Q: The target is an AAA+ ATPase domain-containing protein: MTSKRVGVRSLREELPEVLREVSETGQPVTVTRHGQPMATIVPGVPAPLSARPRIIALTSLKGGVGKTTLTMHLAAAIAQTGEAVVVLDADEEVSALRWQQHAQAEGVTLPFRVQAADRNSLMRQARQLAQAGQTVVIDTPPNNREVLKSAATVADVVLVPVLPTGMDIDRLATTLELLADLEAALPRFNYAIVLNRFDARKGMAHEANAALNSHPRLETVVRSLSAYEKVFGGSPTELAQFREIWEEILGAMGGPA

The starting nanobody, numbered sequentially along its chain, is: QVQLQESGGGLVQPGGSLRLSCAASGDTSRIYAMGWYRQAPGHQRELVAVKDSGGSTKYTESVKGRFTISRDNARKMVYLQMNSLKPEDTAVYYCNADGRDNPSGKGIRLMYWGQGTQVTVSS

Co-folded model of the target and the binder:
Amino acid sequence: MTSKRVGVRSLREELPEVLREVSETGQPVTVTRHGQPMATIVPGVPAPLSARPRIIALTSLKGGVGKTTLTMHLAAAIAQTGEAVVVLDADEEVSALRWQQHAQAEGVTLPFRVQAADRNSLMRQARQLAQAGQTVVIDTPPNNREVLKSAATVADVVLVPVLPTGMDIDRLATTLELLADLEAALPRFNYAIVLNRFDARKGMAHEANAALNSHPRLETVVRSLSAYEKVFGGSPTELAQFREIWEEILGAMGGPA
Amino acid sequence: QVQLQESGGGLVQPGGSLRLSCAASGDTSRIYAMGWYRQAPGHQRELVAVKDSGGSTKYTESVKGRFTISRDNARKMVYLQMNSLKPEDTAVYYCNADGRDNPSGKGIRLMYWGQGTQVTVSS
Repeated sequence: MTSKRVGVRSLREELPEVLREVSETGQPVTVTRHGQPMATIVPGVPAPLSARPRIIALTSLKGGVGKTTLTMHLAAAIAQTGEAVVVLDADEEVSALRWQQHAQAEGVTLPFRVQAADRNSLMRQARQLAQAGQTVVIDTPPNNREVLKSAATVADVVLVPVLPTGMDIDRLATTLELLADLEAALPRFNYAIVLNRFDARKGMAHEANAALNSHPRLETVVRSLSAYEKVFGGSPTELAQFREIWEEILGAMGGPA
Repeated sequence: QVQLQESGGGLVQPGGSLRLSCAASGDTSRIYAMGWYRQAPGHQRELVAVKDSGGSTKYTESVKGRFTISRDNARKMVYLQMNSLKPEDTAVYYCNADGRDNPSGKGIRLMYWGQGTQVTVSS
């Protein structure tokens, strides 16, 4: 669902539904009169739920960037601090849910739980969990601008994984354009790019690092380790880089003393 | 946490001038850039002007030559001098700060907004 228009006469009958849709999806609605824009109904500006970040979203425009692996490892690293953590799986392939199911079948208890996200109520689900004291990590589908915008609207911070390859560097401009559009459109949008599968031995990794050096990106990179490729359905245990990511987020956002 | 407070909005006749001010408080050492956006009814919020800590400025085309952004880094203030105002400039004007935890421009981009100040240009 992209931008929606509604005539002022129709709005009289549809107002409760329009307001509900805007508040739940984050998608603005333009009100028109005689075909001319009069006003825009936008979601309310969310106040921070606490002094520390509670809702983290991982998003990408491209599949295959390792987003679910990052999600599960970040959730585990946060849980190690004693936080109650929920992963909201908004991905079409439900990869995080399948990971949990495989872990359960193997007798592995994850240090957090995975919950399905309804795309139409993602913002409400995330906020309710955070209000209940949970730290929420949202796994979004790739290549879905509407879900990305909903997640960005509710998240305290959005992490955008990027692979350090020549092809992904070429696609970087499209990603940066989307981020700039979100910055202009959203009442709050904190984000950072995360270099994933970084291998310092490769020239393309050096080029990617240089190309992103002046952009909002985490100092922490996620190295290319075989442990990350082999862990599906198990408990994430290679957490050092993800503890660093969490510490970087807390430091930037005025986290706990 | 950075808090932003705008002032200086109001009603003005076409051709008039206003000066908007924005004060930043809190953890202002992390501010990388400050600027102004505006939102007219039925439109998306748009950039008006931005000035980074190195002094570089950017303006949207429709305000070039009429609006001037300036920054007082010691007082953590940003100003927007708006001259030759037109009815099309009517909007809520929002102060914005782009915060980073790294002076090089890396780190998490932390977006801070003021509550906005109304500018109305009409006879």

All structures and binding effects here are predictions from computer models, not measurements.

The first trial is K106R's pairing with a second CDR3 mutation, written K106→R + M111→N. The binder's K106 contacts target N213 and R217 and forms a salt bridge with E219, while M111 rests against target E183, R188 and F189. What happens?

A: Predicted affinity rises, and this becomes the working design. R106 keeps the lysine's contacts. N111 trades packing for a hydrogen bond to the target's F189 backbone, and framework R45 gains bonds to the backbone of target A184 and L186. These polar links may help, though neither mutation is tested alone.

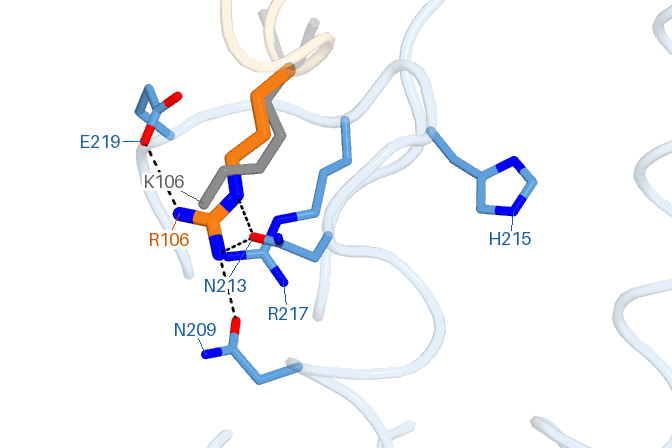
K106→R near target N213, R217 and E219, with the old side chain gray, the new one orange and target residues blue. Dashes in these pictures mark polar contacts in a single prediction; the discussion ignores those that don't recur across predictions.

Q: Next is R109→S + L110→F. In CDR3, R109 forms a salt bridge with target E183 and lies against Y191 and P216. L110 touches target N190, A252 and M253.

A: The predicted effect is negative. F110 keeps the leucine's partners, and S109 retains backbone pairing with Y191, but the salt bridge is gone. The binder's D98 also ends up near E183, so lost attraction and added repulsion are plausible causes.

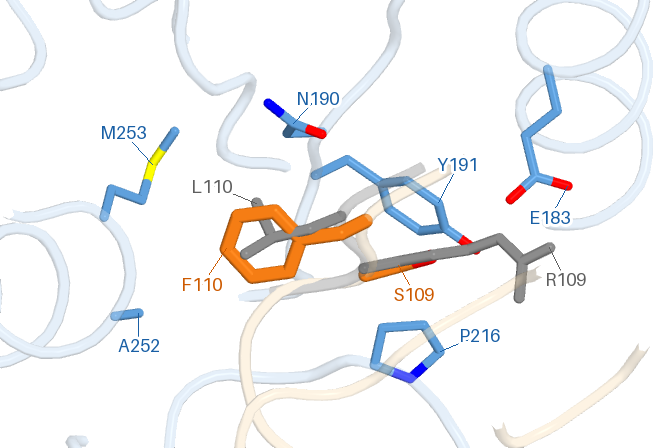
R109→S + L110→F among target E183, Y191, A252 and M253.

Q: What about R109→S + L110→Y at those same sites?

A: Predicted affinity falls sharply. The salt bridge is again missing, while Y110 hydrogen-bonds to the backbone of target A252 and M253. This variant differs from the previous one only by a hydroxyl, which perhaps shifts the loop: binder N111 loses its backbone bond to target N190.

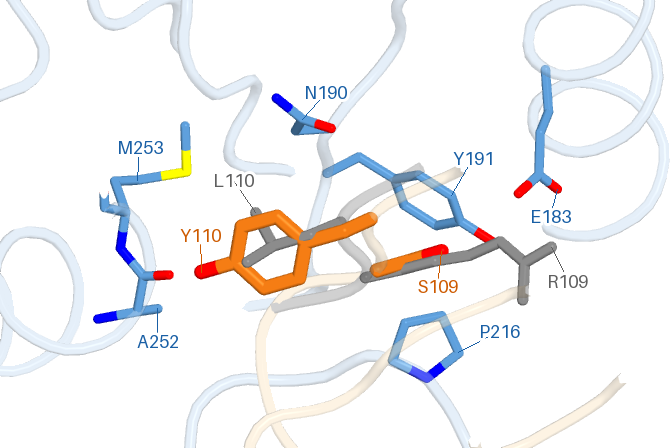
R109→S + L110→Y among target E183, N190, A252 and M253.

Q: R106→Q + R109→E replaces the arginines that pair with target E219 and E183. How does it fare?

A: It is expected to be a much weaker binder, and no reliable bound arrangement emerges. Both salt bridges become impossible, and E109 would probably repel E183.

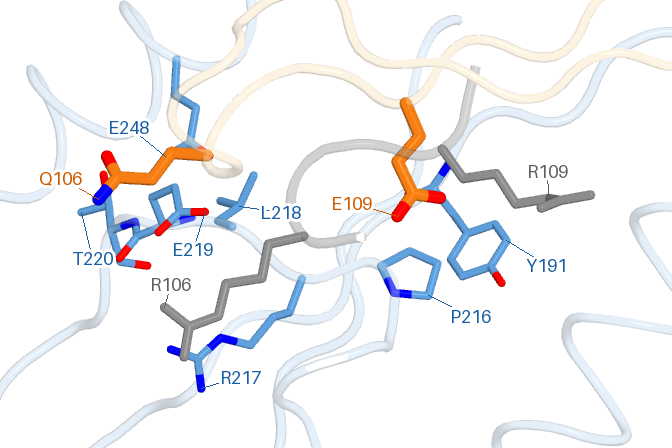
R106→Q + R109→E laid onto the earlier design's pose, near target Y191, R217 and E219.

Q: Then comes G105→T + L110→N. The binder's G105 only brushes target S214, H215 and P216, and L110 sits against A252 and M253.

A: The predicted effect is strongly negative, with the binder's placement uncertain. Asparagine likely suits that nonpolar patch poorly, and threonine may restrict a bend that glycine allows.

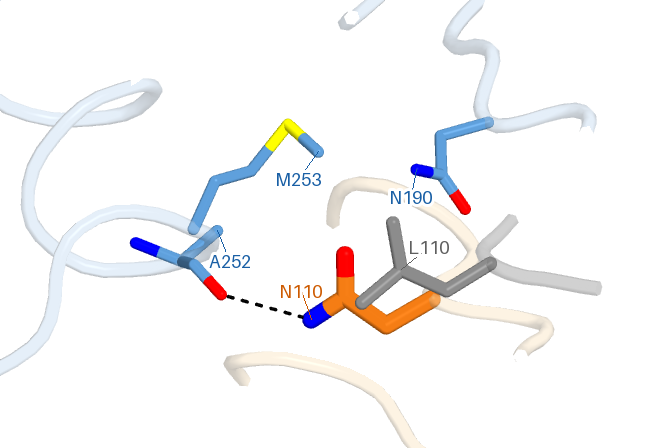
L110→N beside target N190, A252 and M253.

Q: And N102→G + N111→H? In CDR3, N102 hydrogen-bonds to target E219, and N111 to target F189 and N190.

A: Predicted affinity drops steeply, and the model settles on no convincing complex. Glycine has no side chain to reach E219, and histidine's ring may fit badly against the target's backbone.

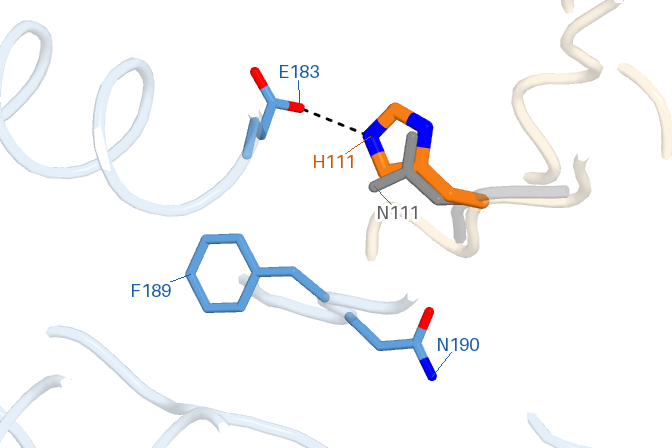
N111→H beside target E183, F189 and N190.

Q: R109→Q + N111→R removes the arginine facing target E183 and puts one at the position bonded to F189. What follows?

A: A much weaker binder is expected, with no trustworthy geometry to inspect. Apparently a positive charge two residues along cannot stand in for R109, though R111 may also be harmful in itself.

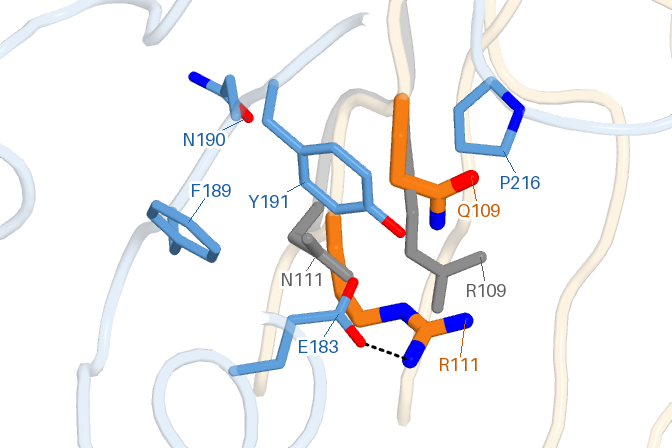
R109→Q + N111→R near target E183, F189 and Y191.

Q: Consider D101→G + L110→P. The binder's D101 touches target A252 and lies near the like-charged E248, while L110 covers the neighboring A252 and M253 patch.

A: Predicted affinity falls a long way, and the docking is unresolved. Proline could distort the backbone right beside binder R109's pairing with target Y191, and glycine could loosen the loop.

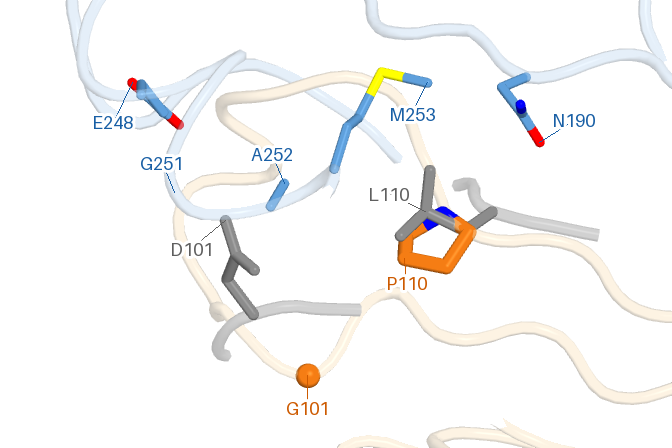
D101→G + L110→P laid onto the earlier design's pose, near target E248, A252 and M253.

Q: How about S104→Y + G107→E? In CDR3, S104 grazes target N213 and S214, and G107 pairs backbone to backbone with target R217.

A: The predicted effect is large and negative, without a dependable binding mode. The close backbone pairing may leave no room for glutamate, although the bulky tyrosine could also be responsible.

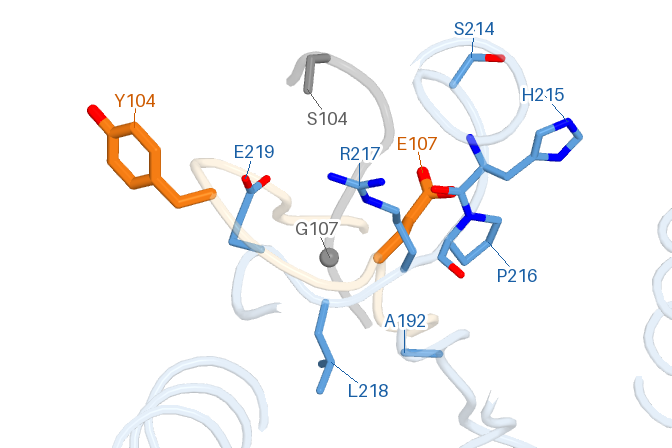
S104→Y + G107→E laid onto the earlier design's pose, near target S214, R217 and E219.

Q: D101→G + L110→E returns to the two binder residues that touch target A252. What is the result?

A: This one is expected to bind far more weakly. G101 makes no consistent contact, and E110 keeps N190 and M253 but loses A252. Putting a charge against a nonpolar patch is probably costly.

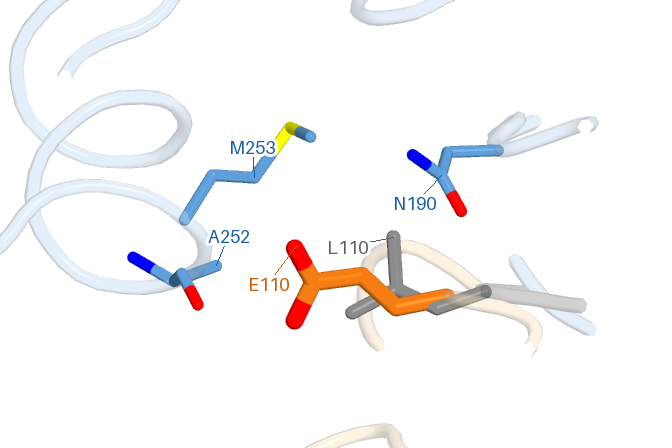
L110→E beside target N190, A252 and M253.

Q: Now G105→N + I108→L. The binder's G105 makes only glancing contact, whereas I108 nestles among target V157, A192, L218, I249 and A252.

A: Predicted affinity declines sharply, and the binder cannot be placed with confidence. Leucine is similarly hydrophobic but branches differently, so this pocket may be selective for shape. Losing G105 is an equally possible cause, since both variants replacing it fare badly.

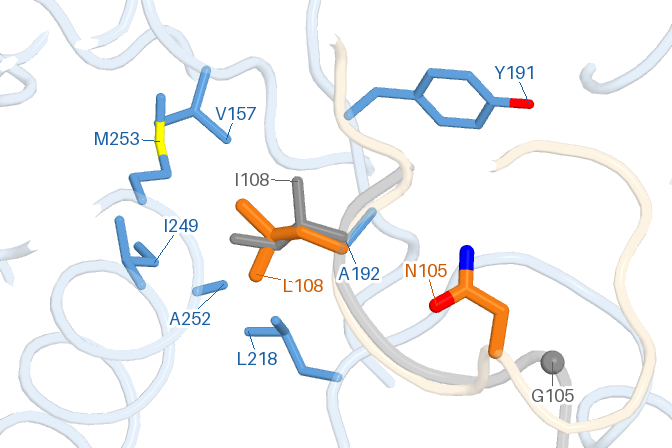
G105→N + I108→L near target V157, L218 and I249.

Q: What does D101→S + L110→F do? Binder D101 is still near target E248, and L110 against N190, A252 and M253.

A: It is expected to be a stronger binder and becomes the working design. S101 keeps the A252 contact without the negative charge, and F110 occupies the leucine's patch. Binder R100 and R106 gain bonds to the backbone of target S214 and N213, respectively. Relief of repulsion may explain the gain. The result also suggests that serine at 109 was the liability in the earlier F110 variant.

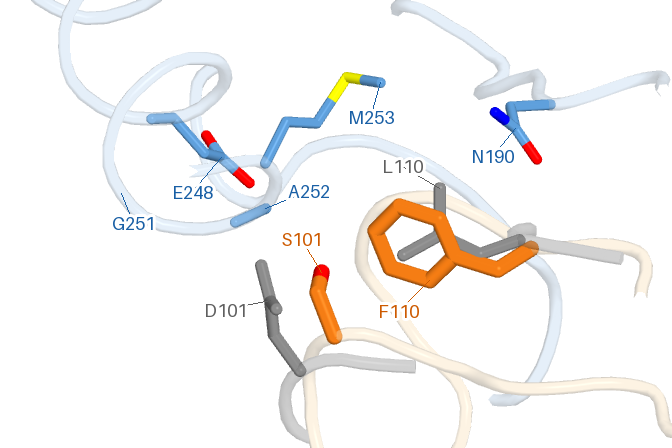
D101→S + L110→F near target E248, A252 and M253.

Q: Next, R30→I + N111→D. R30, in CDR1, touches target A252 and bonds to its backbone. N111 now bonds to the backbone of target E183, and through its own backbone to N190.

A: The predicted effect is positive, so both mutations are carried forward. I30 has no persistent contact. D111 keeps the N190 bond, packs against target F189 and bonds to its backbone, as binder R109 now does too. Better anchoring there may outweigh the lost CDR1 contact, but the two mutations cannot be separated.

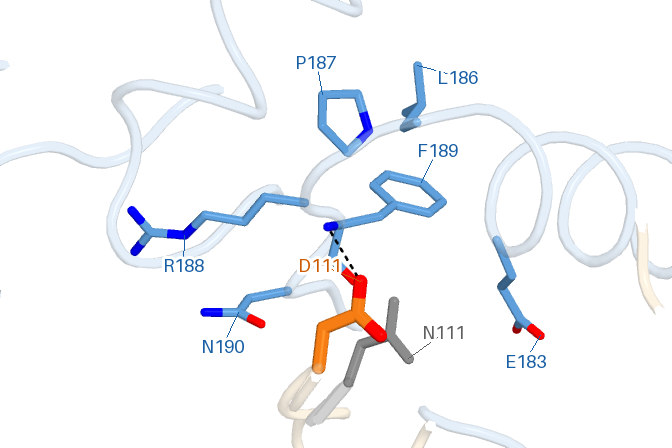
N111→D beside target E183, F189 and N190.

Q: And Y32→R + R109→H? Y32, in CDR1, skims target S214. R109 holds the E183 salt bridge and bonds to the backbone of target F189 and Y191.

A: Predicted affinity falls heavily. R32 finds no stable partner. H109 keeps the Y191 pairing but offers E183 only a hydrogen bond. Binder D111 loses its F189 bond and sits near E183, and R45 loses its bonds to target A184 and L186. Arginine's charge and reach likely hold this acidic region together.

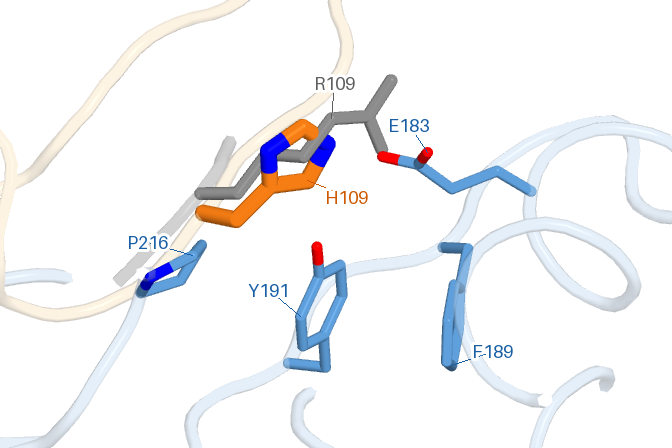
R109→H near target E183, F189 and Y191, with the old binder laid onto the new pose.

Q: What of N102→R + D111→N? Binder N102 hydrogen-bonds to target E219, and D111 to F189 and N190.

A: A weaker binder is expected. R102 gains a salt bridge with E219, but N111 switches its bond from the F189 backbone to that of E183. Binder R109 loses its F189 bond too, and I108 loses contact with target L218. These shifts may cost more than the new bridge provides.

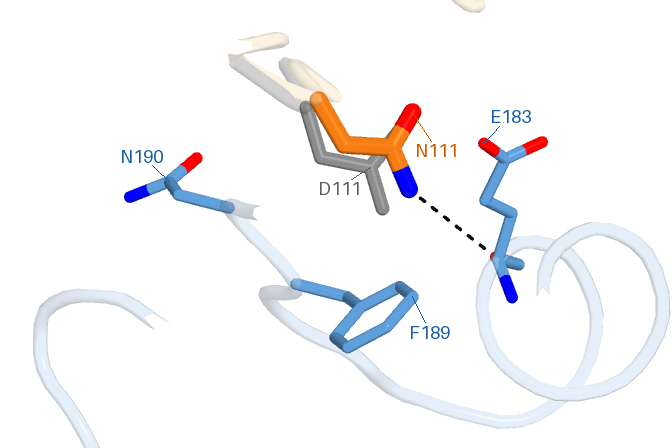
D111→N beside target E183, F189 and N190, with the old binder laid onto the new pose.

Q: Which design is best overall?

A: The one carrying R30→I + D101→S + K106→R + L110→F + M111→D. It is predicted to bind much more strongly than the start, with a confidently modelled interface.

Its sequence is: QVQLQESGGGLVQPGGSLRLSCAASGDTSIIYAMGWYRQAPGHQRELVAVKDSGGSTKYTESVKGRFTISRDNARKMVYLQMNSLKPEDTAVYYCNADGRSNPSGRGIRFDYWGQGTQVTVSS

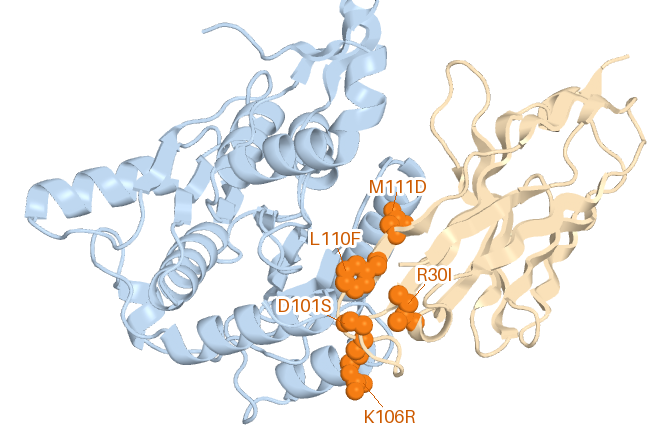
The final complex, with the target pale blue, the binder pale orange and side chains that differ from the start as orange spheres.

Q: What does this target want from a binder?

A: The predictions favor a CDR3 that pairs its backbone with target R217, Y191 and N190 through binder positions 107, 109 and 111. They favor arginines at 106 and 109 to meet target E219 and E183, isoleucine at 108 in the hydrophobic pocket, and phenylalanine or leucine at 110 against A252 and M253. Small polar residues suit the other CDR3 contacts: serine at 101, asparagine at 102 and aspartate at 111. Framework R45 and W113 add bonds to the target's backbone.

The predictions argue against replacing R109, putting polar residues or proline at 110, placing histidine or arginine at 111, and giving up the glycines at 105 and 107. Because every trial combines two mutations, these preferences for individual positions remain inferences.